Nanobody variants against a bacterial globin domain-containing protein

Target sequence: MSPDTTTHVQTSWEKIKPISEQAAQLFYGRLFEVYPEVRPMFKGDMKAQGRMLMAILSNAVDSLNKLEAIVQPVKNMGARHAGYGVNPGDYDKVAAALLWTLGQGLGDDFTPEVKAAWVEVYTLLADTMQAGAAEQAV

Starting nanobody sequence: QWQLVESGGGLVQAGGSLRLSCTASGFTISKSNMGWYRQTAGNEREWVALILVGGITLFADSVKGRFTISRDNAKNTVYLQMNSLKPEDTAVYYCAANEYLRLGEEHWGQGTPVTVSS

In silico complex, binder last:
């Protein structure tokens, strides 16, 4: 992970952090509007799930300088999601909704460089989760 | 030095309406996610409404369909239109630039009290 990518993601996240619960609300609203087929995978209290999502994202963003520390936890999370029926294509749907949400909260600060940095980080997390899911399936 | 000044509060009967204003000085609201919060005695501030830099608005479940939020960048002002007011909407209302919430109490305005009588 380049220092520029880390800086872009961590700096932009500071603008989203104070509105993290509202950002989660916006993210799920967008995800379910565009991809209604994923709605059944999300059970229980959506506010609690939103807080958990934002805590996981915040921890991942804070750990970009020490990625080895989160590899196994992220793999374990991927294995659990595979058990819930999450398919690899579902990670792309989540990415689209997440990037759209970041754009709404960042406005002009969501430059092509910042967007590319978030795509790189999300791709790493999604690939790691899918690797964890594949390890359990074998 | 920057500040936020809320106005427009008062006493209103249940079912009535109020429009709150929040005028910023020392910074430009068009680059900020702007929010309204409310607080009753002995409780934490509760989020009410948010307007994002991109223009999307979000509301707490307790006020959806009754409140709207807007801004006028030329006047550097955010508005909260409160309709169909209920006694449980009684609180001191504050606006905030959400990017600055972590910088301490001096980044909050003084608040404008709203009392809804039955």
């Amino acid at each position: 992970m380049s220092p520029d990518t880390t800086t872009h993601v961590q700096t932009s996240w500071e603008k989203i952090k104070p509105i993290s619960e509202q950002a989660a609300q916006l993210f799920y609203g967008r995800l379910f509007e565009v991809y209604p087929e994923v709605r059944p995978m999300f059970k229980g209290d959506m506010k609690a799930q939103g807080r958990m999502l934002m805590a996981i994202l915040s921890n991942a963003v804070d750990s970009l300088n020490k990625l080895e520390a989160i590899v196994q936890p992220v793999k374990n999370m991927g294995a659990r999601h595979a058990g819930y029926g999450v398919n690899p294509g579902d990670y792309d749907k989540v990415a689209a909704a997440l990037l759209w949400t970041l754009g709404q909260g960042l406005g002009d600060d969501f430059t092509p460089e910042v967007k590319a940095a978030w795509v790189e980080v999300y791709t790493l997390l999604a690939d790691t989760m899918q690797a964890g899911a594949a390890e359990q399936a074998v | 030095q920057w500040q936020l000044v809320e106005s427009g509060g008062g006493l209103v009967q249940a079912g009535g309406s109020l429009r709150l204003s929040c005028t910023a000085s020392g910074f430009t609201i068009s680059k900020s996610n702007m929010g309204w919060y409310r607080q009753t005695a002995g409780n934490e501030r509760e989020w009410v409404a948010l307007i994002l830099v991109g223009g999307i608005t979000l509301f707490a479940d307790s006020v959806k369909g009754r409140f709207t939020i807007s801004r006028d960048n030329a006047k550097n002002t955010v508005y909260l239109q409160m309709n169909s007011l209920k006694p449980e909407d009684t609180a001191v209302y504050y606006c905030a630039a959400n990017e600055y919430l972590r910088l301490g109490e001096e980044h909050w305005g003084q608040g404008t009290p709203v009392t809804v009588s039955s």

The site comprised a largely helical stretch of the target from Lys15 to Leu26, a helix end from Trp100 to Gly107, and Lys47. The nanobody's CDR2 supplied most of the packing, CDR1 hydrogen-bonded to target Lys15 and Gly105, and CDR3 lay beside target Lys15 and Ile19. From its framework, Trp47 rested on target Gln22 and Asp61 formed a salt bridge with target Lys47.

Numbering is sequential along each chain, and all mutations were in the nanobody. Every structure and binding outcome here was computed, not measured. The starting sequence served as the first lead.

The first design was I56L/N98D. Ile56 in CDR2 had packed against target Leu26, Trp100 and Gln104, and Asn98 in CDR3 against target Ile19. With these mutations introduced, the predicted verdict was impaired binding. No reliable pose emerged. Moving a methyl branch or placing a charge beside a hydrophobic residue could each have been responsible.

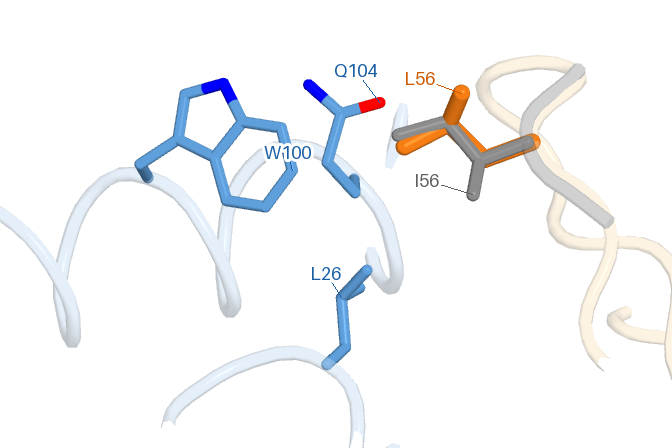
I56L beside target Leu26, Trp100 and Gln104, with the old side chain gray, the new one orange and target residues blue. The close-ups each come from a single predicted structure, whose polar contacts are dashed; the text follows the consensus of the predictions, so the two can differ.

L50Y/L58Y changed two CDR2 leucines. Leu50 had rested on target Ile19 and Gln22, and Leu58 on target Gln22 and Leu26. Against the current lead, this was predicted to be a far poorer binder. Its placement was uncertain, perhaps because two aromatic rings needed more room than the helix face allowed.

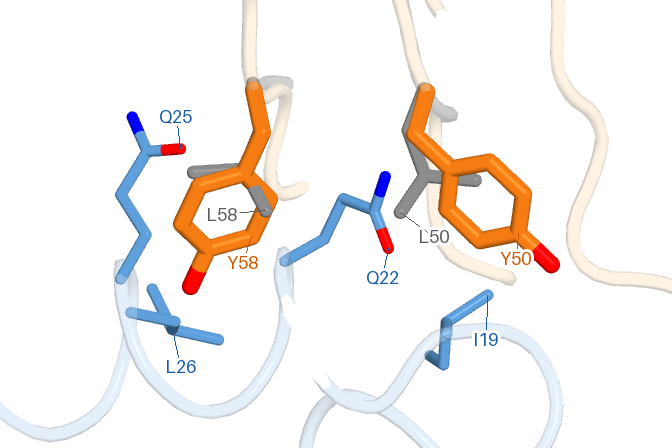
L50Y/L58Y laid onto the earlier design's pose, with target Ile19, Gln22, Gln25 and Leu26.

N98S/L101G shortened two CDR3 side chains. Asn98 had packed against target Ile19, while Leu101 had only grazed target Pro18. In this variant, the modelled interaction was favoured, and it became the current lead. Ser98 lightly touched target Pro18 and Ile19, and Gly101 made no lasting contact. These sparse contacts did not explain the gain, though smaller residues may have let the loop settle more easily.

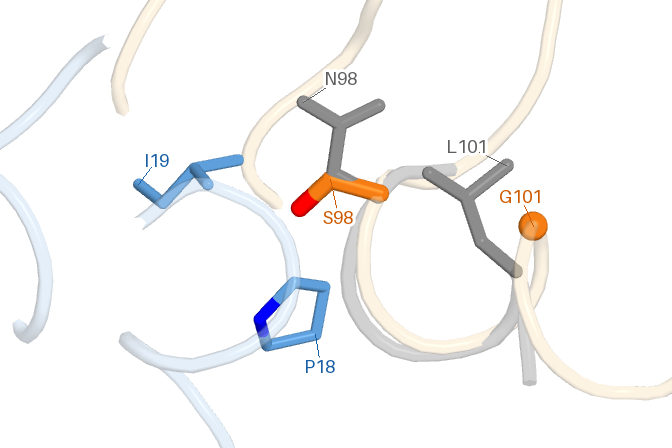
N98S/L101G beside target Pro18 and Ile19.

L52I/I56L exchanged isomers in CDR2. Leu52 had lain against target Gln104, and Ile56 against target Leu26, Trp100 and Gln104. The variant showed greatly reduced predicted binding and had no dependable pose. Since size and hydrophobicity were conserved, the position of the side-chain branch probably mattered at one or both sites.

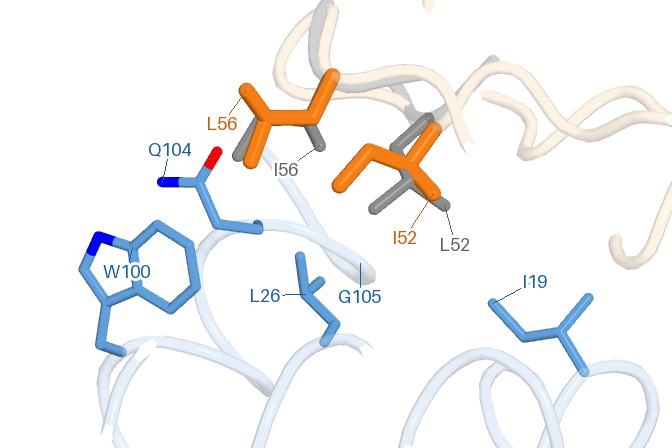
L52I/I56L with target Ile19, Leu26, Trp100 and Gln104.

K31Q/R102V removed two positive charges. Lys31 in CDR1 had hydrogen-bonded through its backbone to target Lys15, and Arg102 in CDR3 had brushed target Pro18. The computed consequence was much weaker binding, with no well-defined complex. Glutamine could have made the same backbone bond, so the old contacts offered little explanation.

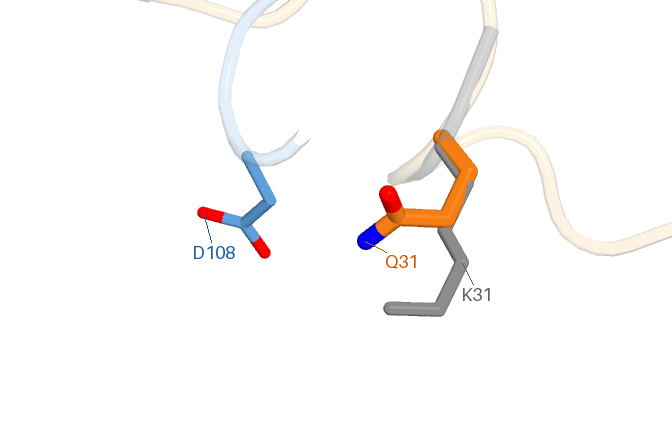
K31Q beside target Asp108.

L50V/V53I shortened one CDR2 side chain and lengthened another. Leu50 had packed against target Ile19 and Gln22, and Val53 against target Leu106 and Gly107. With this pair introduced, the prediction was severe impairment. The nanobody could not be placed reliably. Valine may have fallen short of the helix from position 50, although Ile53 could also have fitted poorly.

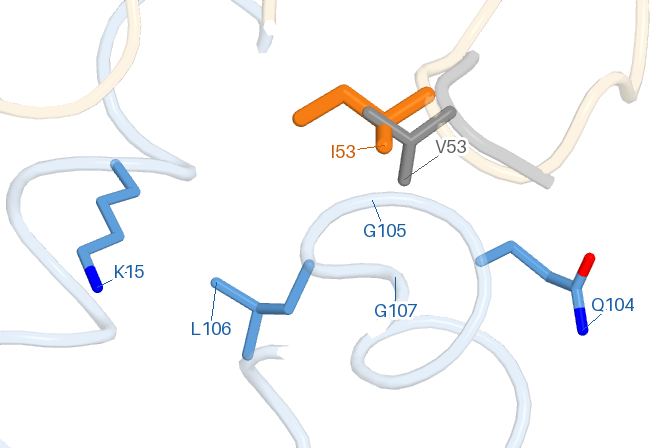
V53I with target Lys15 and Gln104 through Gly107.

Next came N33Q/E99A. Asn33 in CDR1 had packed against target Gly105 and hydrogen-bonded to its backbone. Glu99, salt-bridged to target Lys15 at the start, only skimmed that residue and target Pro18 in the current lead. Against that lead, the design was expected to bind far more poorly. Its pose was unresolved. The longer glutamine may have misplaced its amide, and losing a negative charge near the lysine may also have cost something.

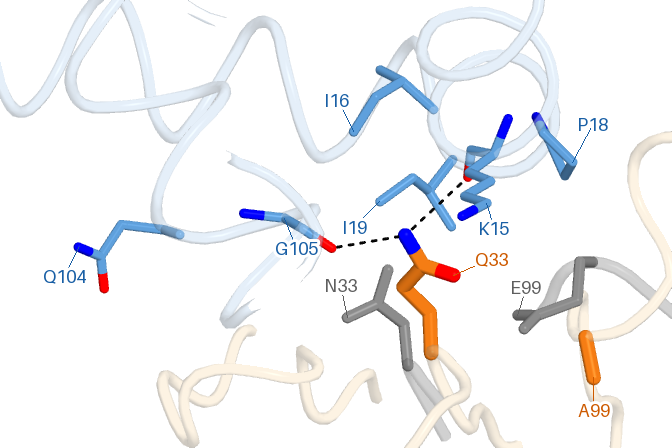
N33Q/E99A with target Lys15, Pro18, Ile19 and Gly105.

S98G/R102E altered two light CDR3 contacts, those of Ser98 with target Pro18 and Ile19 and of Arg102 with target Pro18. In this variant, the modelled interaction was strongly disfavoured. Gly98 kept both faint contacts, while Glu102 had no steady partner. So small a contact change hardly explained the loss, which may have reflected a more flexible loop or the reversed charge.

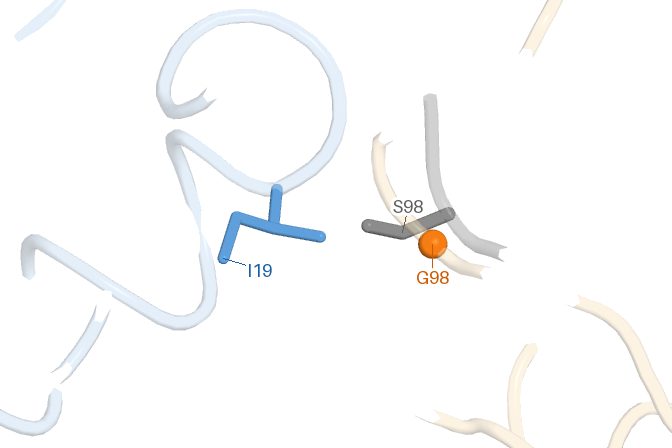
S98G beside target Ile19.

K31E/V53Y introduced an acid and an aromatic ring. Lys31 had made its backbone bond to target Lys15, and Val53 had sat against target Leu106 and Gly107. The variant showed sharply reduced computed binding, without a trustworthy pose. Glutamate might have been repelled by nearby target Asp108 and Asp109, and tyrosine might have crowded the helix end.

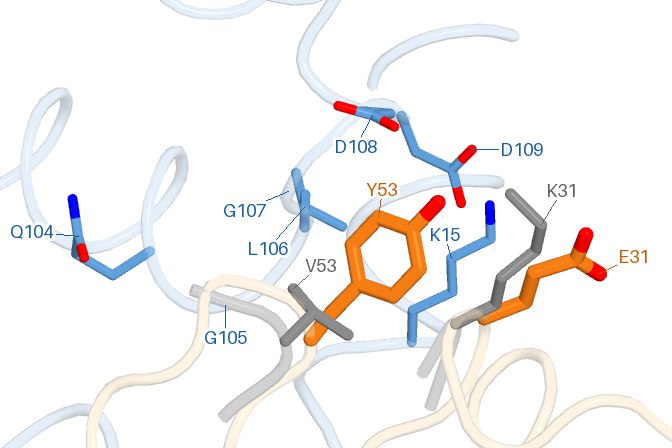
K31E/V53Y with target Lys15, Leu106, Gly107, Asp108 and Asp109.

V53L/F59Y enlarged two CDR2 residues. Val53 had contacted target Leu106 and Gly107, while Phe59 had just reached target Gln25. The predicted consequence was stronger binding, and this design became the current lead. Leu53 packed against target Lys15 and Leu106, whereas Tyr59 remained marginal. Leucine's longer reach to the lysine was a plausible reason, though neither mutation was tested alone.

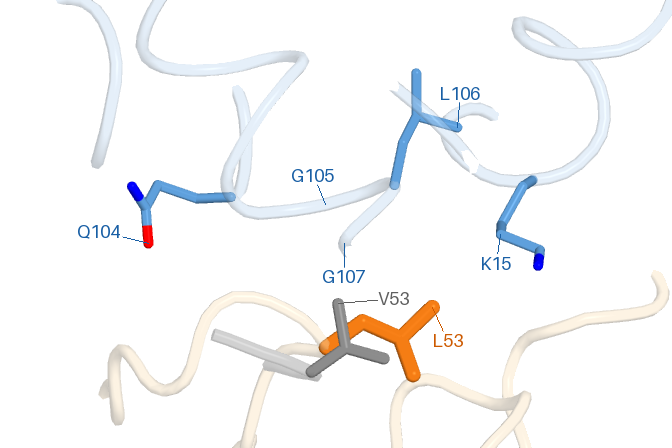
V53L with target Lys15 and Gln104 through Gly107.

Y59F/G101T restored the phenylalanine and added a small CDR3 side chain. Tyr59 had grazed target Gln25, and Gly101 had lacked a stable contact. With both introduced, the computed verdict was improved binding, making this the current lead. Phe59 kept the same light contact, and Thr101 brushed target Pro18. Threonine may have steadied the loop, but the contacts did not settle which mutation helped.

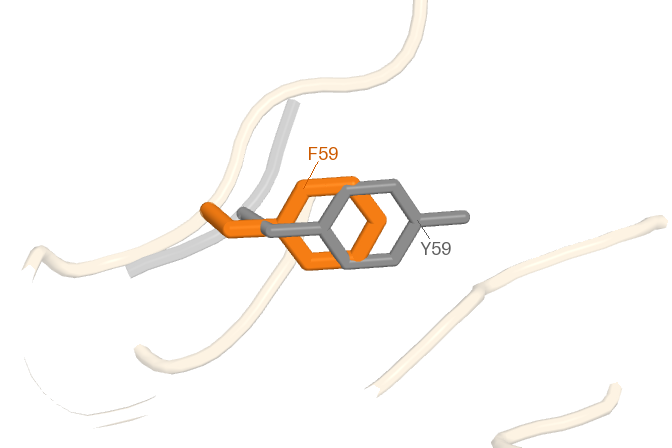
Y59F, with no target residue close enough to be drawn.

N33A/F59Y removed an amide and added a hydroxyl. Asn33 had hydrogen-bonded to the backbone of target Gly105, and Phe59 had skimmed target Gln25. Against the current lead, a much poorer binder was predicted. Ala33 made no steady contact, Tyr59 still skimmed the glutamine, and Leu53 lost its packing on target Lys15. Because Tyr59 had been tolerated in an earlier lead, the missing hydrogen bond was the likelier cause.

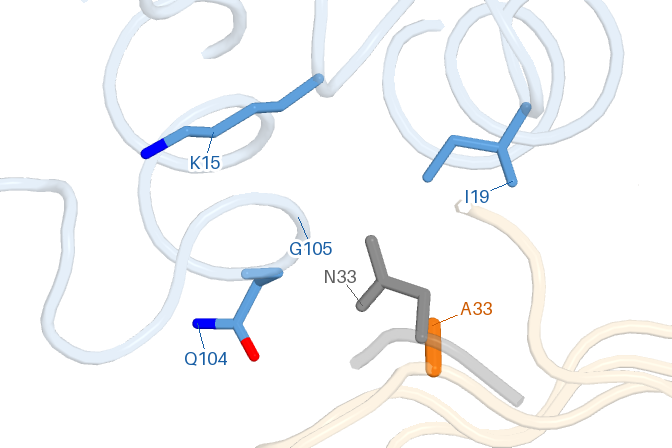
N33A with target Lys15, Ile19, Gln104 and Gly105.

G54T/R102E followed. Gly54 in CDR2 had formed a backbone-to-backbone hydrogen bond with target Gln104, and Arg102 by now packed against target Pro18. In this variant, the modelled interaction was disfavoured. Thr54 packed against and hydrogen-bonded to target Gln104, and Leu58 gained contact with target Gln25. However, Glu102 only grazed the proline, and Leu53 no longer packed against target Lys15. Those losses, or the charge reversal, apparently outweighed the additions.

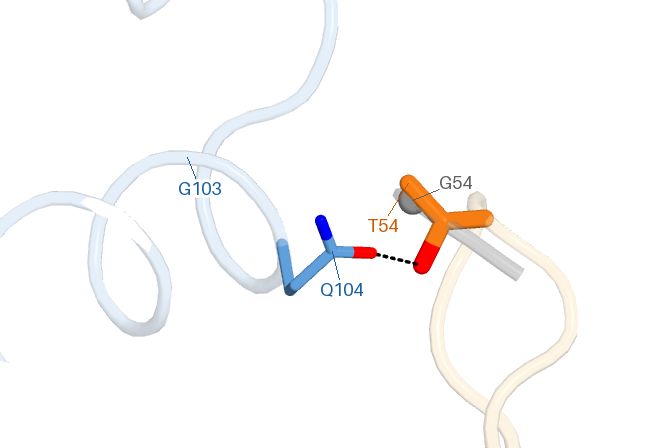
G54T beside target Gly103 and Gln104.

L58W/R102Y introduced two aromatics. Leu58 had lain against target Gln22 and Leu26, and Arg102 against target Pro18. The variant showed greatly reduced predicted binding and no settled pose. As with the earlier tyrosine at position 58, a large ring may not have fitted against the helix.

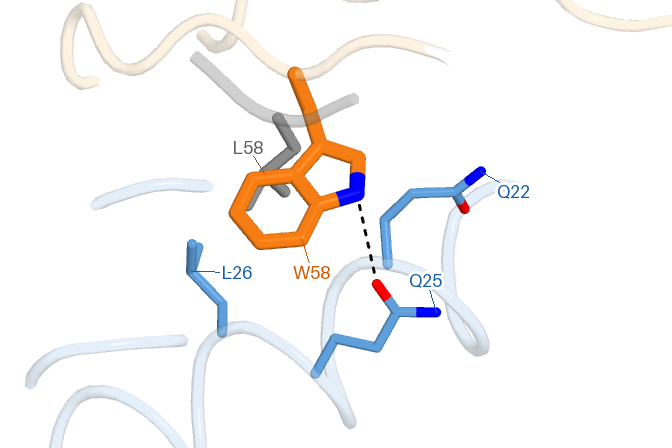
L58W with target Gln22, Gln25 and Leu26.

G55L/I56L changed neighbours in CDR2. Gly55 had lightly touched target Gln104, and Ile56 had packed against target Leu26, Trp100 and Gln104. With these leucines introduced, the predicted verdict was severe impairment, and the binding geometry was uncertain. The turn may have needed glycine's backbone freedom. Every design containing I56L had also fared worse, though always alongside another mutation.

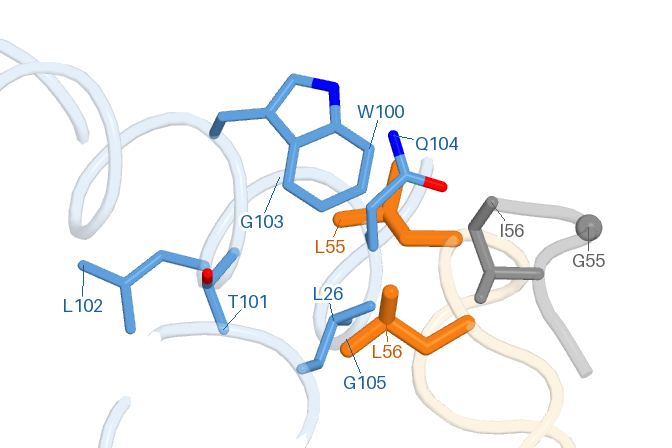
G55L/I56L laid onto the earlier design's pose, with target Leu26, Trp100 and Gln104.

L58R/F59P replaced Leu58, which had rested on target Gln22 and Leu26, and Phe59, which had brushed target Gln25. Against the current lead, it was predicted to bind far more weakly. Arg58 hydrogen-bonded to target Gln25 and still packed against target Leu26, but no longer against Gln22. Pro59 had no steady contact, and Ile56 lost its packing on target Leu26. Proline may have distorted the strand, and the new hydrogen bond seemingly did not repay the lost packing.

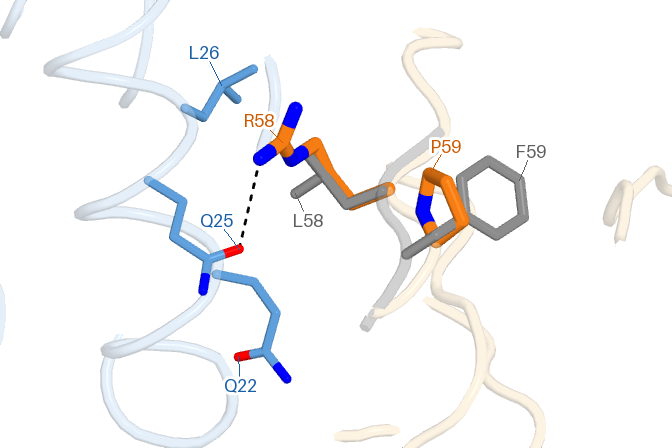
L58R/F59P with target Gln22, Gln25 and Leu26.

L53T/R102Y replaced Leu53, packed against target Lys15 and Leu106, and Arg102, packed against target Pro18. The computed consequence was much weaker binding. Tyr102 retained the proline contact, but Thr53 only skimmed target Lys15, Gln104, Leu106 and Gly107, and Gly54 lost its backbone bond to target Gln104. The shorter, polar threonine probably supported this part of CDR2 less well.

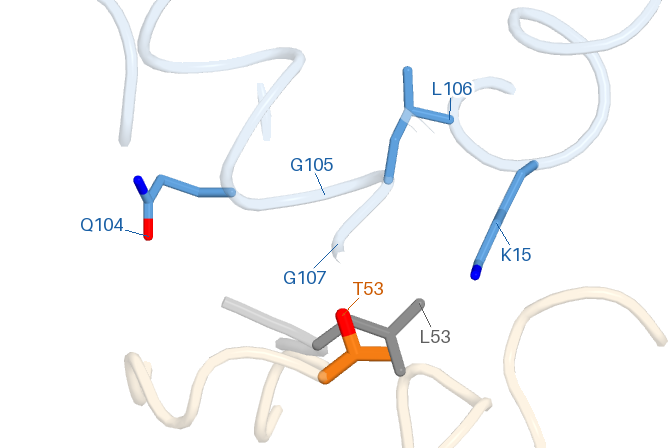
L53T with target Lys15 and Gln104 through Gly107.

The best design overall was the lead obtained with Y59F/G101T, which differed from the start by V53L/N98S/L101T. It was predicted to bind far better than the starting nanobody, with a confidently modelled interface.

Final sequence: QWQLVESGGGLVQAGGSLRLSCTASGFTISKSNMGWYRQTAGNEREWVALILLGGITLFADSVKGRFTISRDNAKNTVYLQMNSLKPEDTAVYYCAASEYTRLGEEHWGQGTPVTVSS

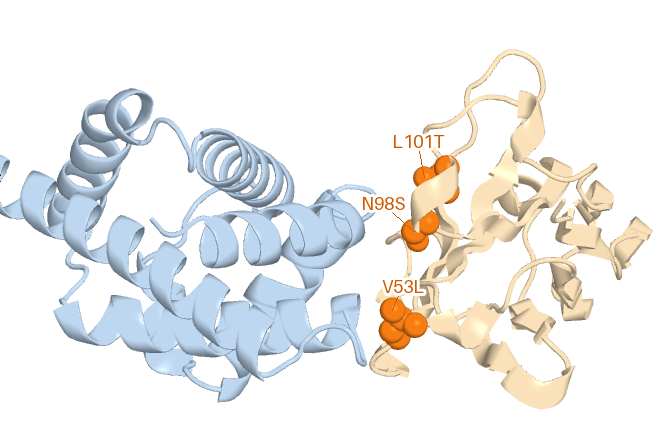
The final complex, with the target pale blue, the nanobody pale orange and side chains differing from the start as orange spheres.

The predictions favoured an aliphatic CDR2 surface: Leu50 on target Ile19 and Gln22, Leu52 on target Gln104, Leu53 on target Lys15 and Leu106, Ile56 on target Leu26, Trp100 and Gln104, and Leu58 on target Gln22 and Leu26. Around it, the best design kept hydrogen bonds from Asn33 to target Gly105 and from the backbones of Lys31 and Gly54 to target Lys15 and Gln104, respectively. Framework Trp47 and Asp61 held their contacts but were never varied. In CDR3, the preferred combination was small polar residues at 98 and 101, with Arg102 against target Pro18.

Because mutations came in pairs, individual penalties remained inferences. The predictions argued against aromatics at nanobody positions 50, 53 and 58, altered branching at 52 and 56, threonine at 53, and arginine with proline at 58 and 59. They also favoured keeping the amide of Asn33, the glycines at 54 and 55, and the positive charges at 31 and 102.